Engineer: What is the target, and where does the binder sit?

Analyst: It is a phage gp6-like head-tail connector protein. A 75-residue minibinder lies across several of its helices and the neighboring strands and loops.

Engineer: The target sequence is: MGMTSLSNVKTQLRLEEDFTEHDDFIESLIDAAQRSIERTYYCVLVDSQEALEKLPEGVRGFLIEPDTQLAARMMVAQWYLNPKGTSPDGDTPAQLGVEYLLFPLMEHTV

The starting binder is: QPPALTKRESERLHFTLTILADAYEQMTRQGTLFPDLKKEADAIFAKHPAKLAEVEKFRKKRRLANGEPPGANNN

Computed backbone of the complex, before any changes:
């Protein structure tokens, strides 16, 4: 279970269901979106309240809801439509930069 | 009207709105924010005006800390 589905992303990008040439790439972007959020915000995204309650103490979990799914679709669409926004090494998020994403976590401690 | 947010729910909403606002701005600047995505994001922002105001103050502080003027690439 991921942040969103391949079918939802293809609908968002106006790709036909029988156009499968980019399916593997889009699936890799969906996985990258979840890992990017989890790495940047030091959290674990879960798909049910039961899974959220079962997380070990000290693990920061957030339930995947429609607003997190929208965020994931926007990240995937941005990367698919503008691949040059990715850093040259391919391991870092687009030009939003890690420092832009980390500041919300620092304010969380107040 | 929904009940008052717990501390955990407030944190989740803050980080989610921050991600949405960042993507919204970047996709707007790049011309890739299609009307259906824009409509969905605007609907979420409209549900949480106070939290969005907090998020926008945080985002402005983050931009100033990085030395970028507000709105310089906002096209």

Analyst: Every structure here, and every gain, loss or unchanged result, is computed rather than measured.

Engineer: Take each mutant against the parent sequence, meaning the best design so far. Leu20, in binder helix 1, rests against target Leu70 and Ala71. What does Leu20Pro do?

Analyst: It is predicted to bind far worse, and no reliable pose emerges. Proline lacks a backbone amide hydrogen and probably disrupts the helix. Leu20 stays.

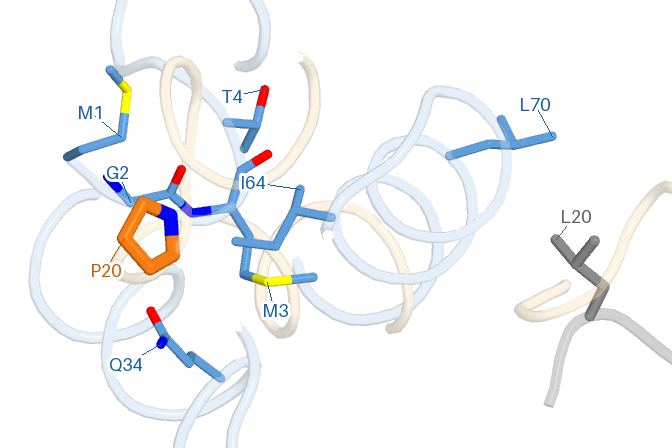
Leu20Pro overlaid on the parent's pose, with the old side chain gray, the new one orange and target residues, including Leu70, blue. Each close-up shows one of several predicted models, with close polar atoms joined by dashes; the text counts only contacts that most of the models share.

Engineer: Gln26, in the same helix, touches and hydrogen-bonds to target Gln78. What about Gln26Leu?

Analyst: That is expected to help, and joins the parent sequence. Leucine lies against target Gln78 and Leu96, the pose moves, and binder Thr32 gains a hydrogen bond to Gln78. Added nonpolar packing may be the reason.

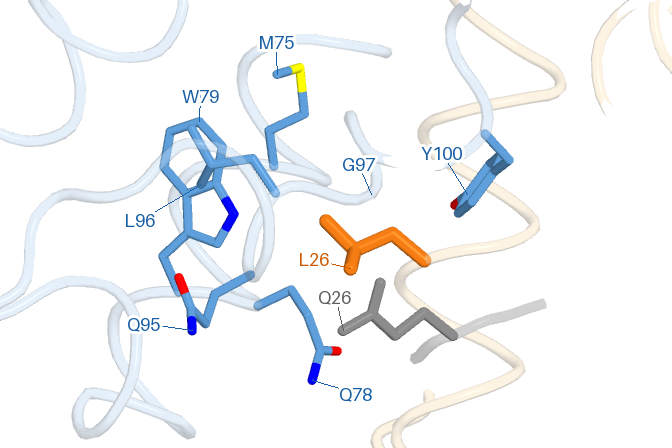
Gln26Leu with target Gln78, Trp79 and Leu96.

Engineer: Binder Tyr24 only grazes target Met74. How does Tyr24Ser fare?

Analyst: The prediction hardly changes, so tyrosine stays. Serine also grazes Met74, while the binder's Thr32 hydrogen bond disappears. The ring seems to add little.

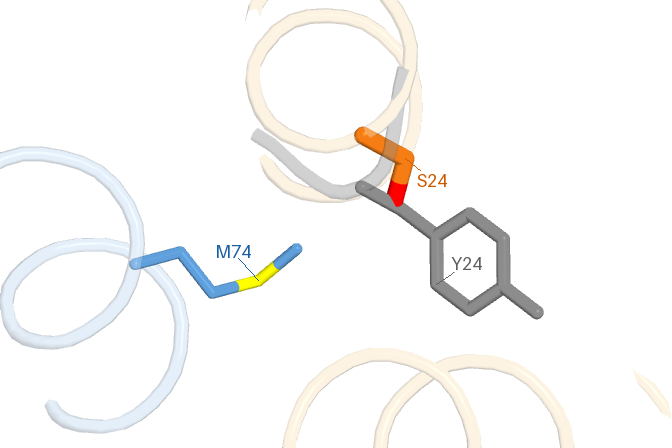
Tyr24Ser beside target Met74.

Engineer: And Arg8Leu? That arginine, early in helix 1, brushes target Leu52 and Gly61.

Analyst: The modelled interaction gets weaker. Leucine finds no lasting contact and the binder shifts, though its Leu26 reaches target Val98. Such faint contacts at position 8 don't readily explain the loss.

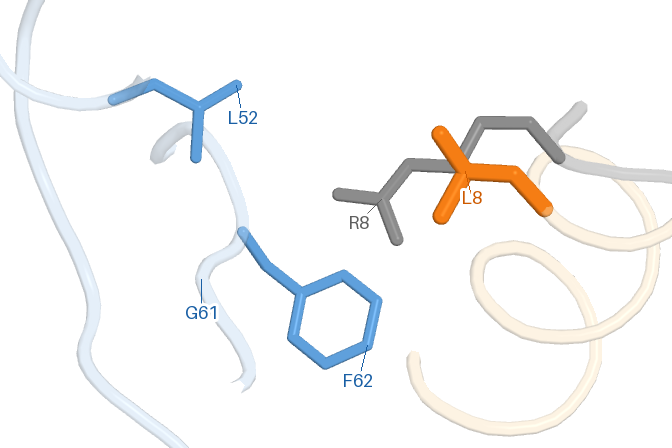
Arg8Leu with target Leu52, Gly61 and Phe62.

Engineer: In binder helix 2, Ile44 sits against target Asp67. What happens with Ile44Tyr?

Analyst: It is expected to reduce affinity sharply, and the binder cannot be placed with confidence. The larger ring may not fit there.

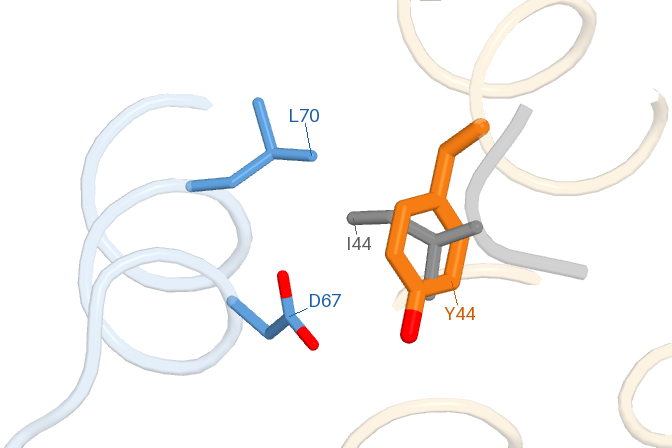
Ile44Tyr overlaid on the parent's pose, with target Asp67 and Leu70.

Engineer: Arg63, in binder helix 3, has no consistent target contact. Does Arg63Ala matter?

Analyst: It comes out behind in the prediction. Alanine has no stable partner either, and binder Asp36 gains a salt bridge to target Arg14, so the contacts leave this unexplained.

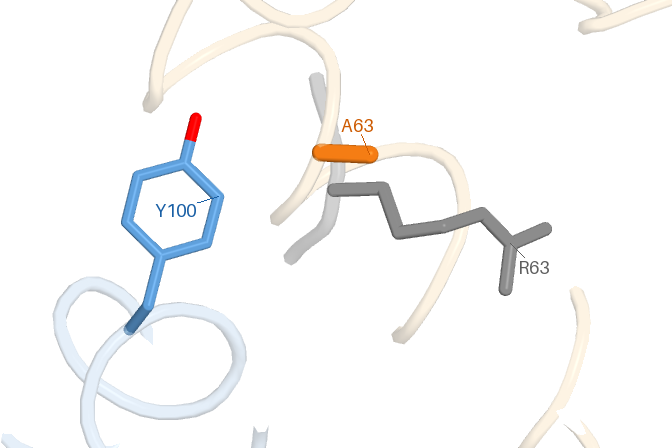
Arg63Ala with target Tyr100.

Engineer: What about Arg63Val at the same position?

Analyst: That mutant is predicted to bind much worse. Valine doesn't engage the target, and the pose changes: binder Arg12 gains a hydrogen bond to target Thr68, while binder Gln30 leaves target Gln78. Valine's poor fit to helices might contribute.

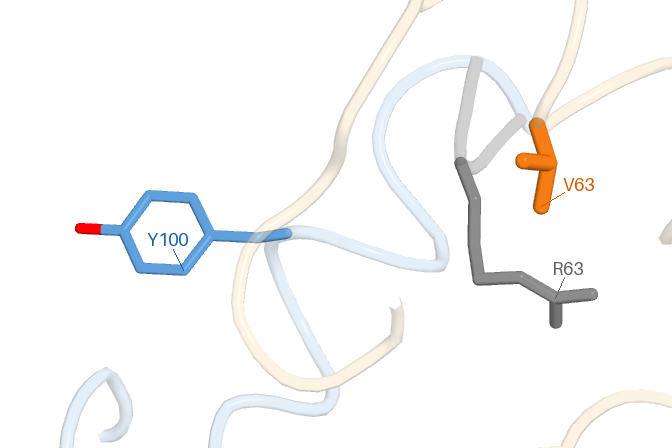
Arg63Val with target Tyr100.

Engineer: And Arg63Ile?

Analyst: It is expected to hurt, so Arg63 stays. Isoleucine makes no lasting contact, and the shifted binder gains that same Arg12 hydrogen bond. All three replacements remove a positive charge, which could matter at a distance against this acidic target.

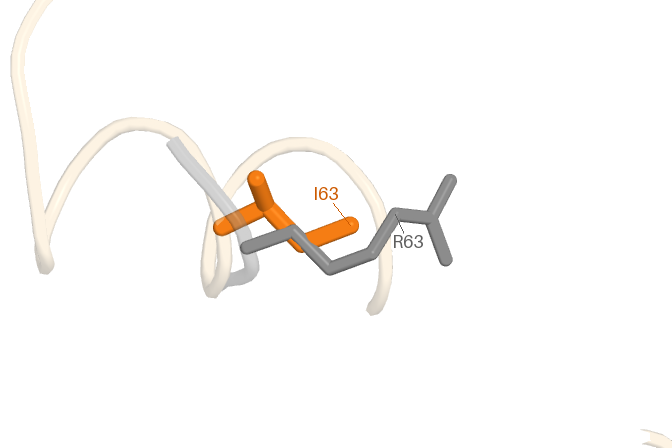
Arg63Ile with the parent overlaid on the mutant's pose, and no target residue near enough to draw.

Engineer: Further along helix 3, Asn66 skims target residues Leu102 through Leu105. What does Asn66Pro do?

Analyst: Predicted binding is about level, so the parent sequence stands. The pose moves, losing those light contacts and the binder's Thr32 hydrogen bond. Proline is perhaps tolerated because the helix is ending.

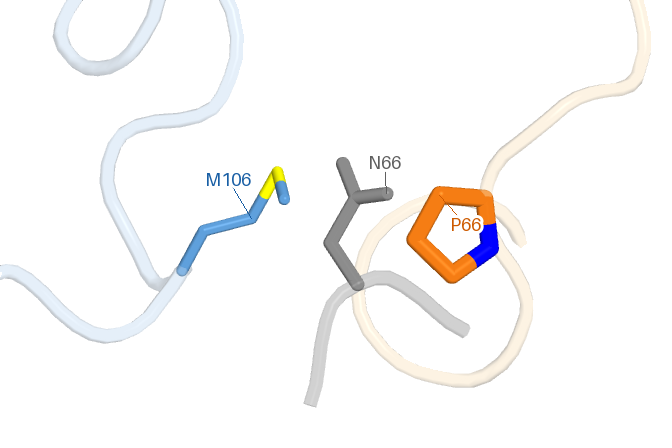
Asn66Pro with the parent overlaid on the mutant's pose, near target Met106.

Engineer: Binder Leu20 now touches target Leu70, Ala71 and Met74. How about Leu20Tyr?

Analyst: The modelled interaction weakens. Tyrosine meets target Leu70 and Asp67, hydrogen-bonding to the latter's backbone. The binder shifts, its Thr32 and Phe34 leave target Leu81, and the Thr32 hydrogen bond goes. The patch probably suits leucine's size better.

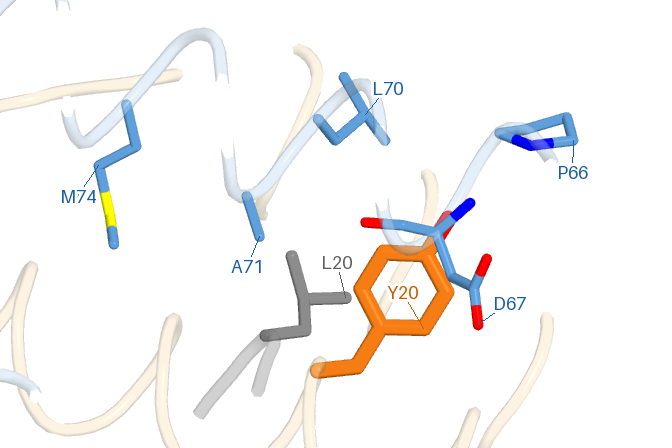
Leu20Tyr among target Asp67, Leu70, Ala71 and Met74.

Engineer: Arg12, in helix 1, lies against target Phe62 and forms a salt bridge with Glu65. What of Arg12Lys?

Analyst: It roughly ties in the prediction and isn't kept. Lysine retains both partners, although the pose moves and binder Thr32 loses its hydrogen bond. Another long, positive side chain apparently serves.

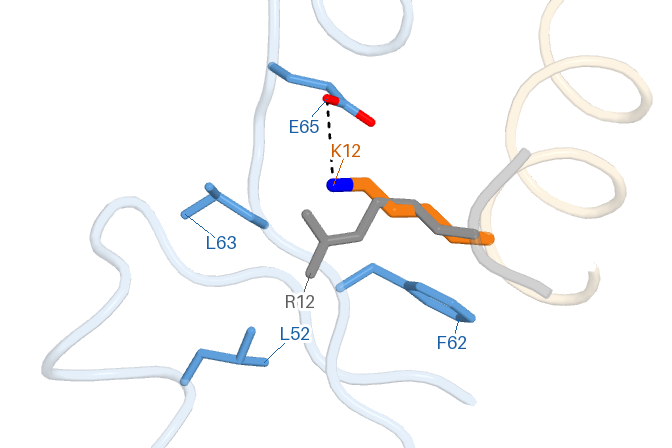
Arg12Lys with target Phe62 and Glu65.

Engineer: One turn along, Thr16 leans on target Asp67. What does Thr16Val give?

Analyst: It is expected to enhance affinity and is carried forward. Valine still touches Asp67. It has threonine's shape with a methyl replacing the hydroxyl, so it may be cheaper to bury.

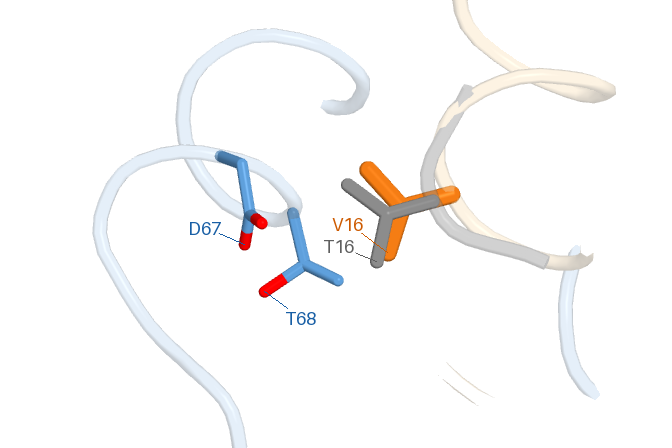
Thr16Val with target Asp67 and Thr68.

Engineer: Its neighbor Phe15 contacts target Ile37, Tyr41, Cys43, Leu45 and Phe62. How does Phe15Met do?

Analyst: It comes out ahead in the prediction and enters the parent sequence. Methionine keeps Ile37, Tyr41 and Phe62. As the binder resettles, its Arg8 reaches target Phe62 and its Arg12 and Val16 reach Thr68, while hydrogen bonds to target Leu63, Tyr41 and Gln12 are lost. A flexible side chain may let the helix seat better.

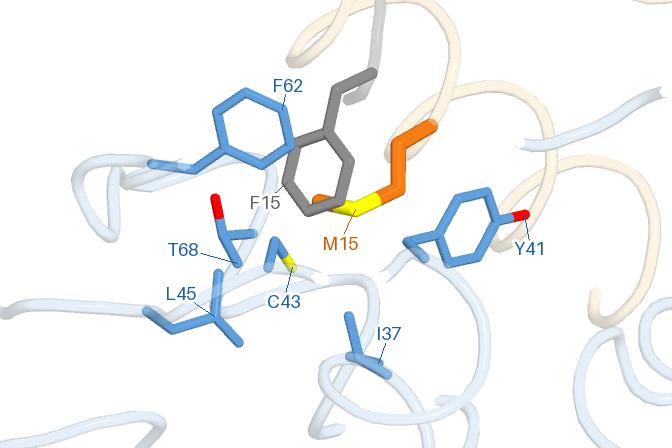
Phe15Met among target Ile37, Tyr41, Leu45 and Phe62.

Engineer: Binder Arg12 now touches target Phe62, forms salt bridges with Glu65 and Asp67, and hydrogen-bonds to Thr68. What about Arg12Ser?

Analyst: The modelled interaction gets far weaker. Serine keeps only Phe62, in an altered pose. Given that lysine is tolerated, the position seems to need a positive charge that reaches the acidic patch.

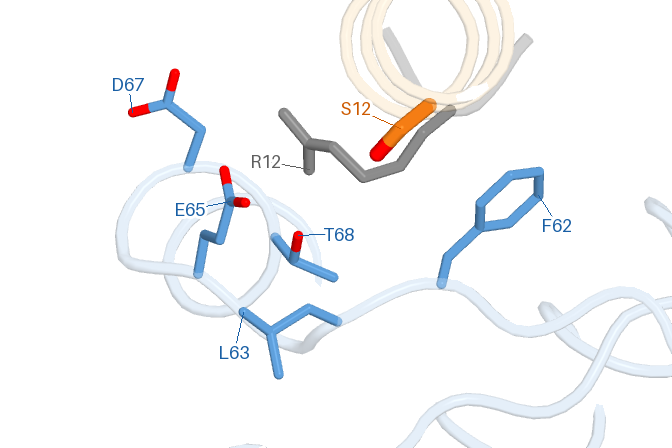
Arg12Ser with target Phe62, Glu65, Asp67 and Thr68.

Engineer: Phe34, in the loop after binder helix 1, rests on target Leu81. And Phe34Leu?

Analyst: This mutant is predicted to bind better and becomes the parent sequence. Leucine holds Leu81 and adds target Gln12, suggesting that it fits between them more easily than the ring.

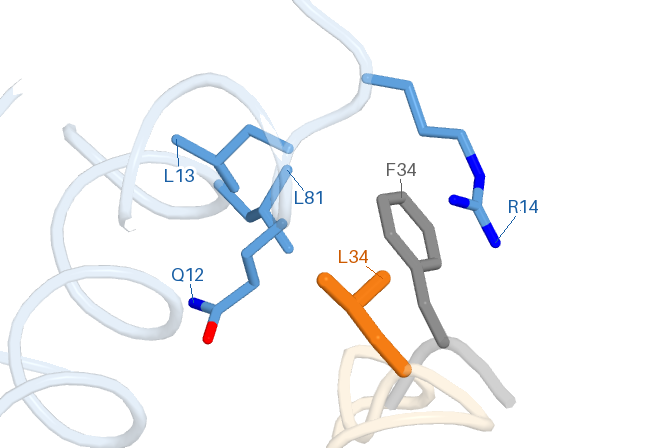
Phe34Leu with target Gln12, Arg14 and Leu81.

Engineer: Arg29, late in helix 1, has no regular partner on the target. What does Arg29Asp do?

Analyst: It is expected to make little difference, so arginine remains. Aspartate has no partner either, which may be why the charge reversal is tolerated.

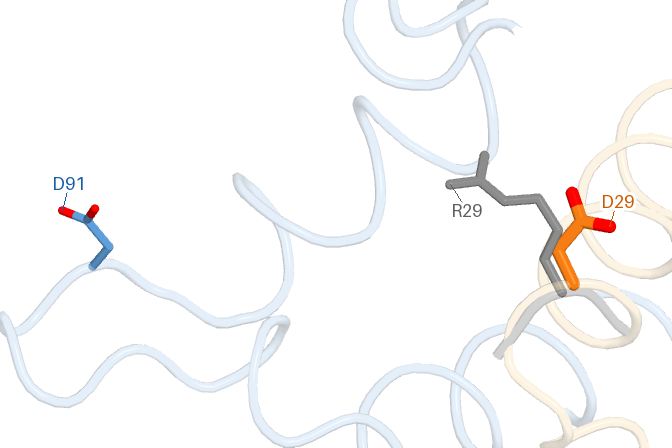
Arg29Asp with target Asp91.

Engineer: Ala41, in helix 2, just reaches target Leu70 and Met74. How about Ala41Ile?

Analyst: It falls behind in the prediction. Isoleucine presses against both, but binder Asp22 loses target Leu101 and binder Leu34 loses target Leu81. The extra bulk may prop the interface apart.

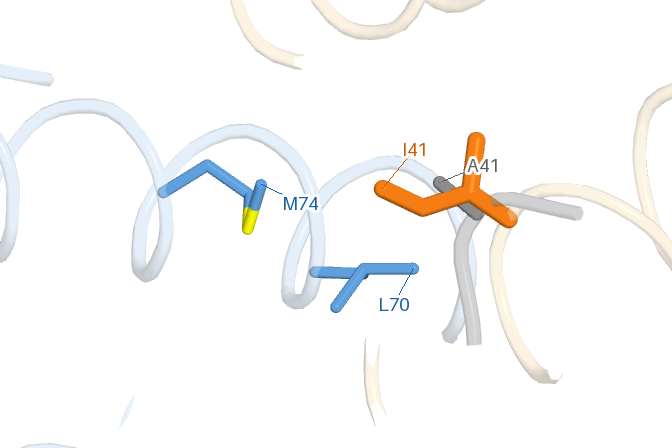
Ala41Ile with target Leu70 and Met74.

Engineer: Leu37, in the same helix, touches target Gln12 and Met74. What happens with Leu37Lys?

Analyst: It is expected to reduce affinity. Lysine keeps Gln12, loses Met74 and sits near target Arg73. The shifted binder gains contacts with target Asn82 and Arg14, but its Asp22 and Leu34 again leave Leu101 and Leu81. Charge repulsion and lost nonpolar packing are plausible causes.

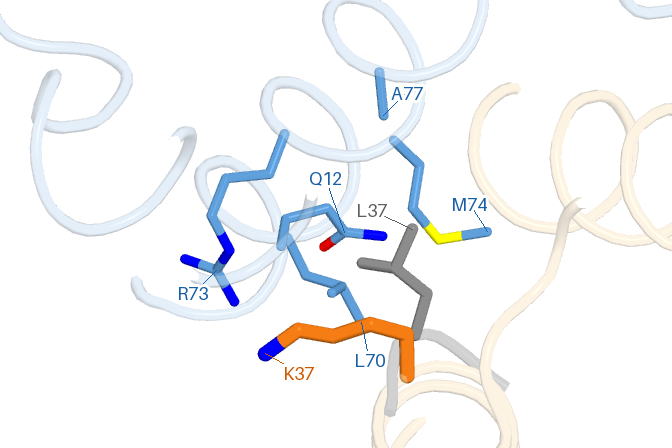
Leu37Lys with target Gln12, Arg73 and Met74.

Engineer: Lys61, in helix 3, makes no sustained target contact. What about Lys61Asn?

Analyst: Predicted binding is essentially unchanged, and lysine stays. Asparagine doesn't engage the target either, so the position probably matters little.

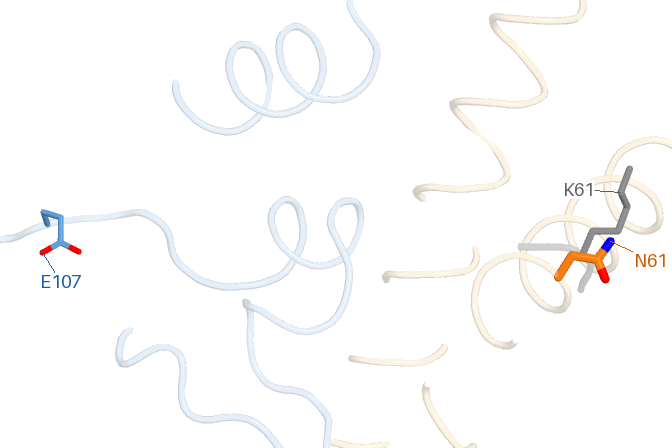
Lys61Asn with target Glu107.

Engineer: Which design is best overall?

Analyst: Gln26Leu + Thr16Val + Phe15Met + Phe34Leu is predicted to bind far better than the start, with a confidently modelled interface.

Its sequence is: QPPALTKRESERLHMVLTILADAYELMTRQGTLLPDLKKEADAIFAKHPAKLAEVEKFRKKRRLANGEPPGANNN

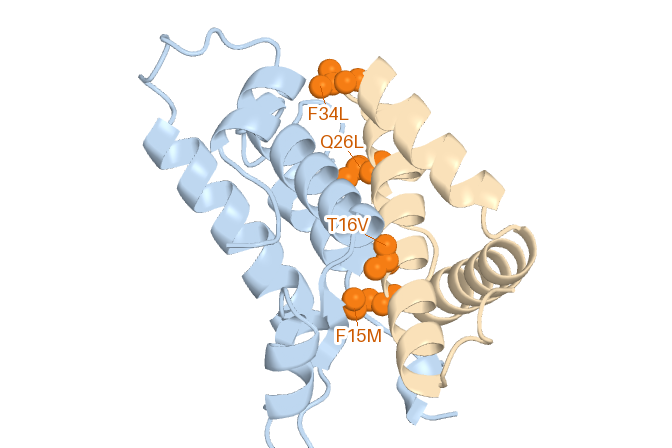
The final complex, with the target pale blue, the binder pale orange and the mutated side chains as orange spheres.

Engineer: What does this target want from a binder?

Analyst: The predictions favor a nonpolar face on helix 1: Met15 and Ile19 against target Ile37 and Tyr41, Val16 against Asp67 and Thr68, Leu20 against Leu70 and Ala71, and Leu26 and Met27 around Gln78. They also favor a long, positive side chain at binder position 12, facing target Glu65 and Asp67. Binder Leu34 and Leu37 cover target Gln12, Leu81 and Met74. Binder Asp36 and Glu40 pair with target Arg14 and Arg73, though no mutant tests those pairs.

They disfavor proline or tyrosine at binder position 20, added bulk at 41 and 44, lysine at 37 and a short, neutral residue at 12. They also favor keeping binder Arg8 and Arg63, even though direct contacts say little about why.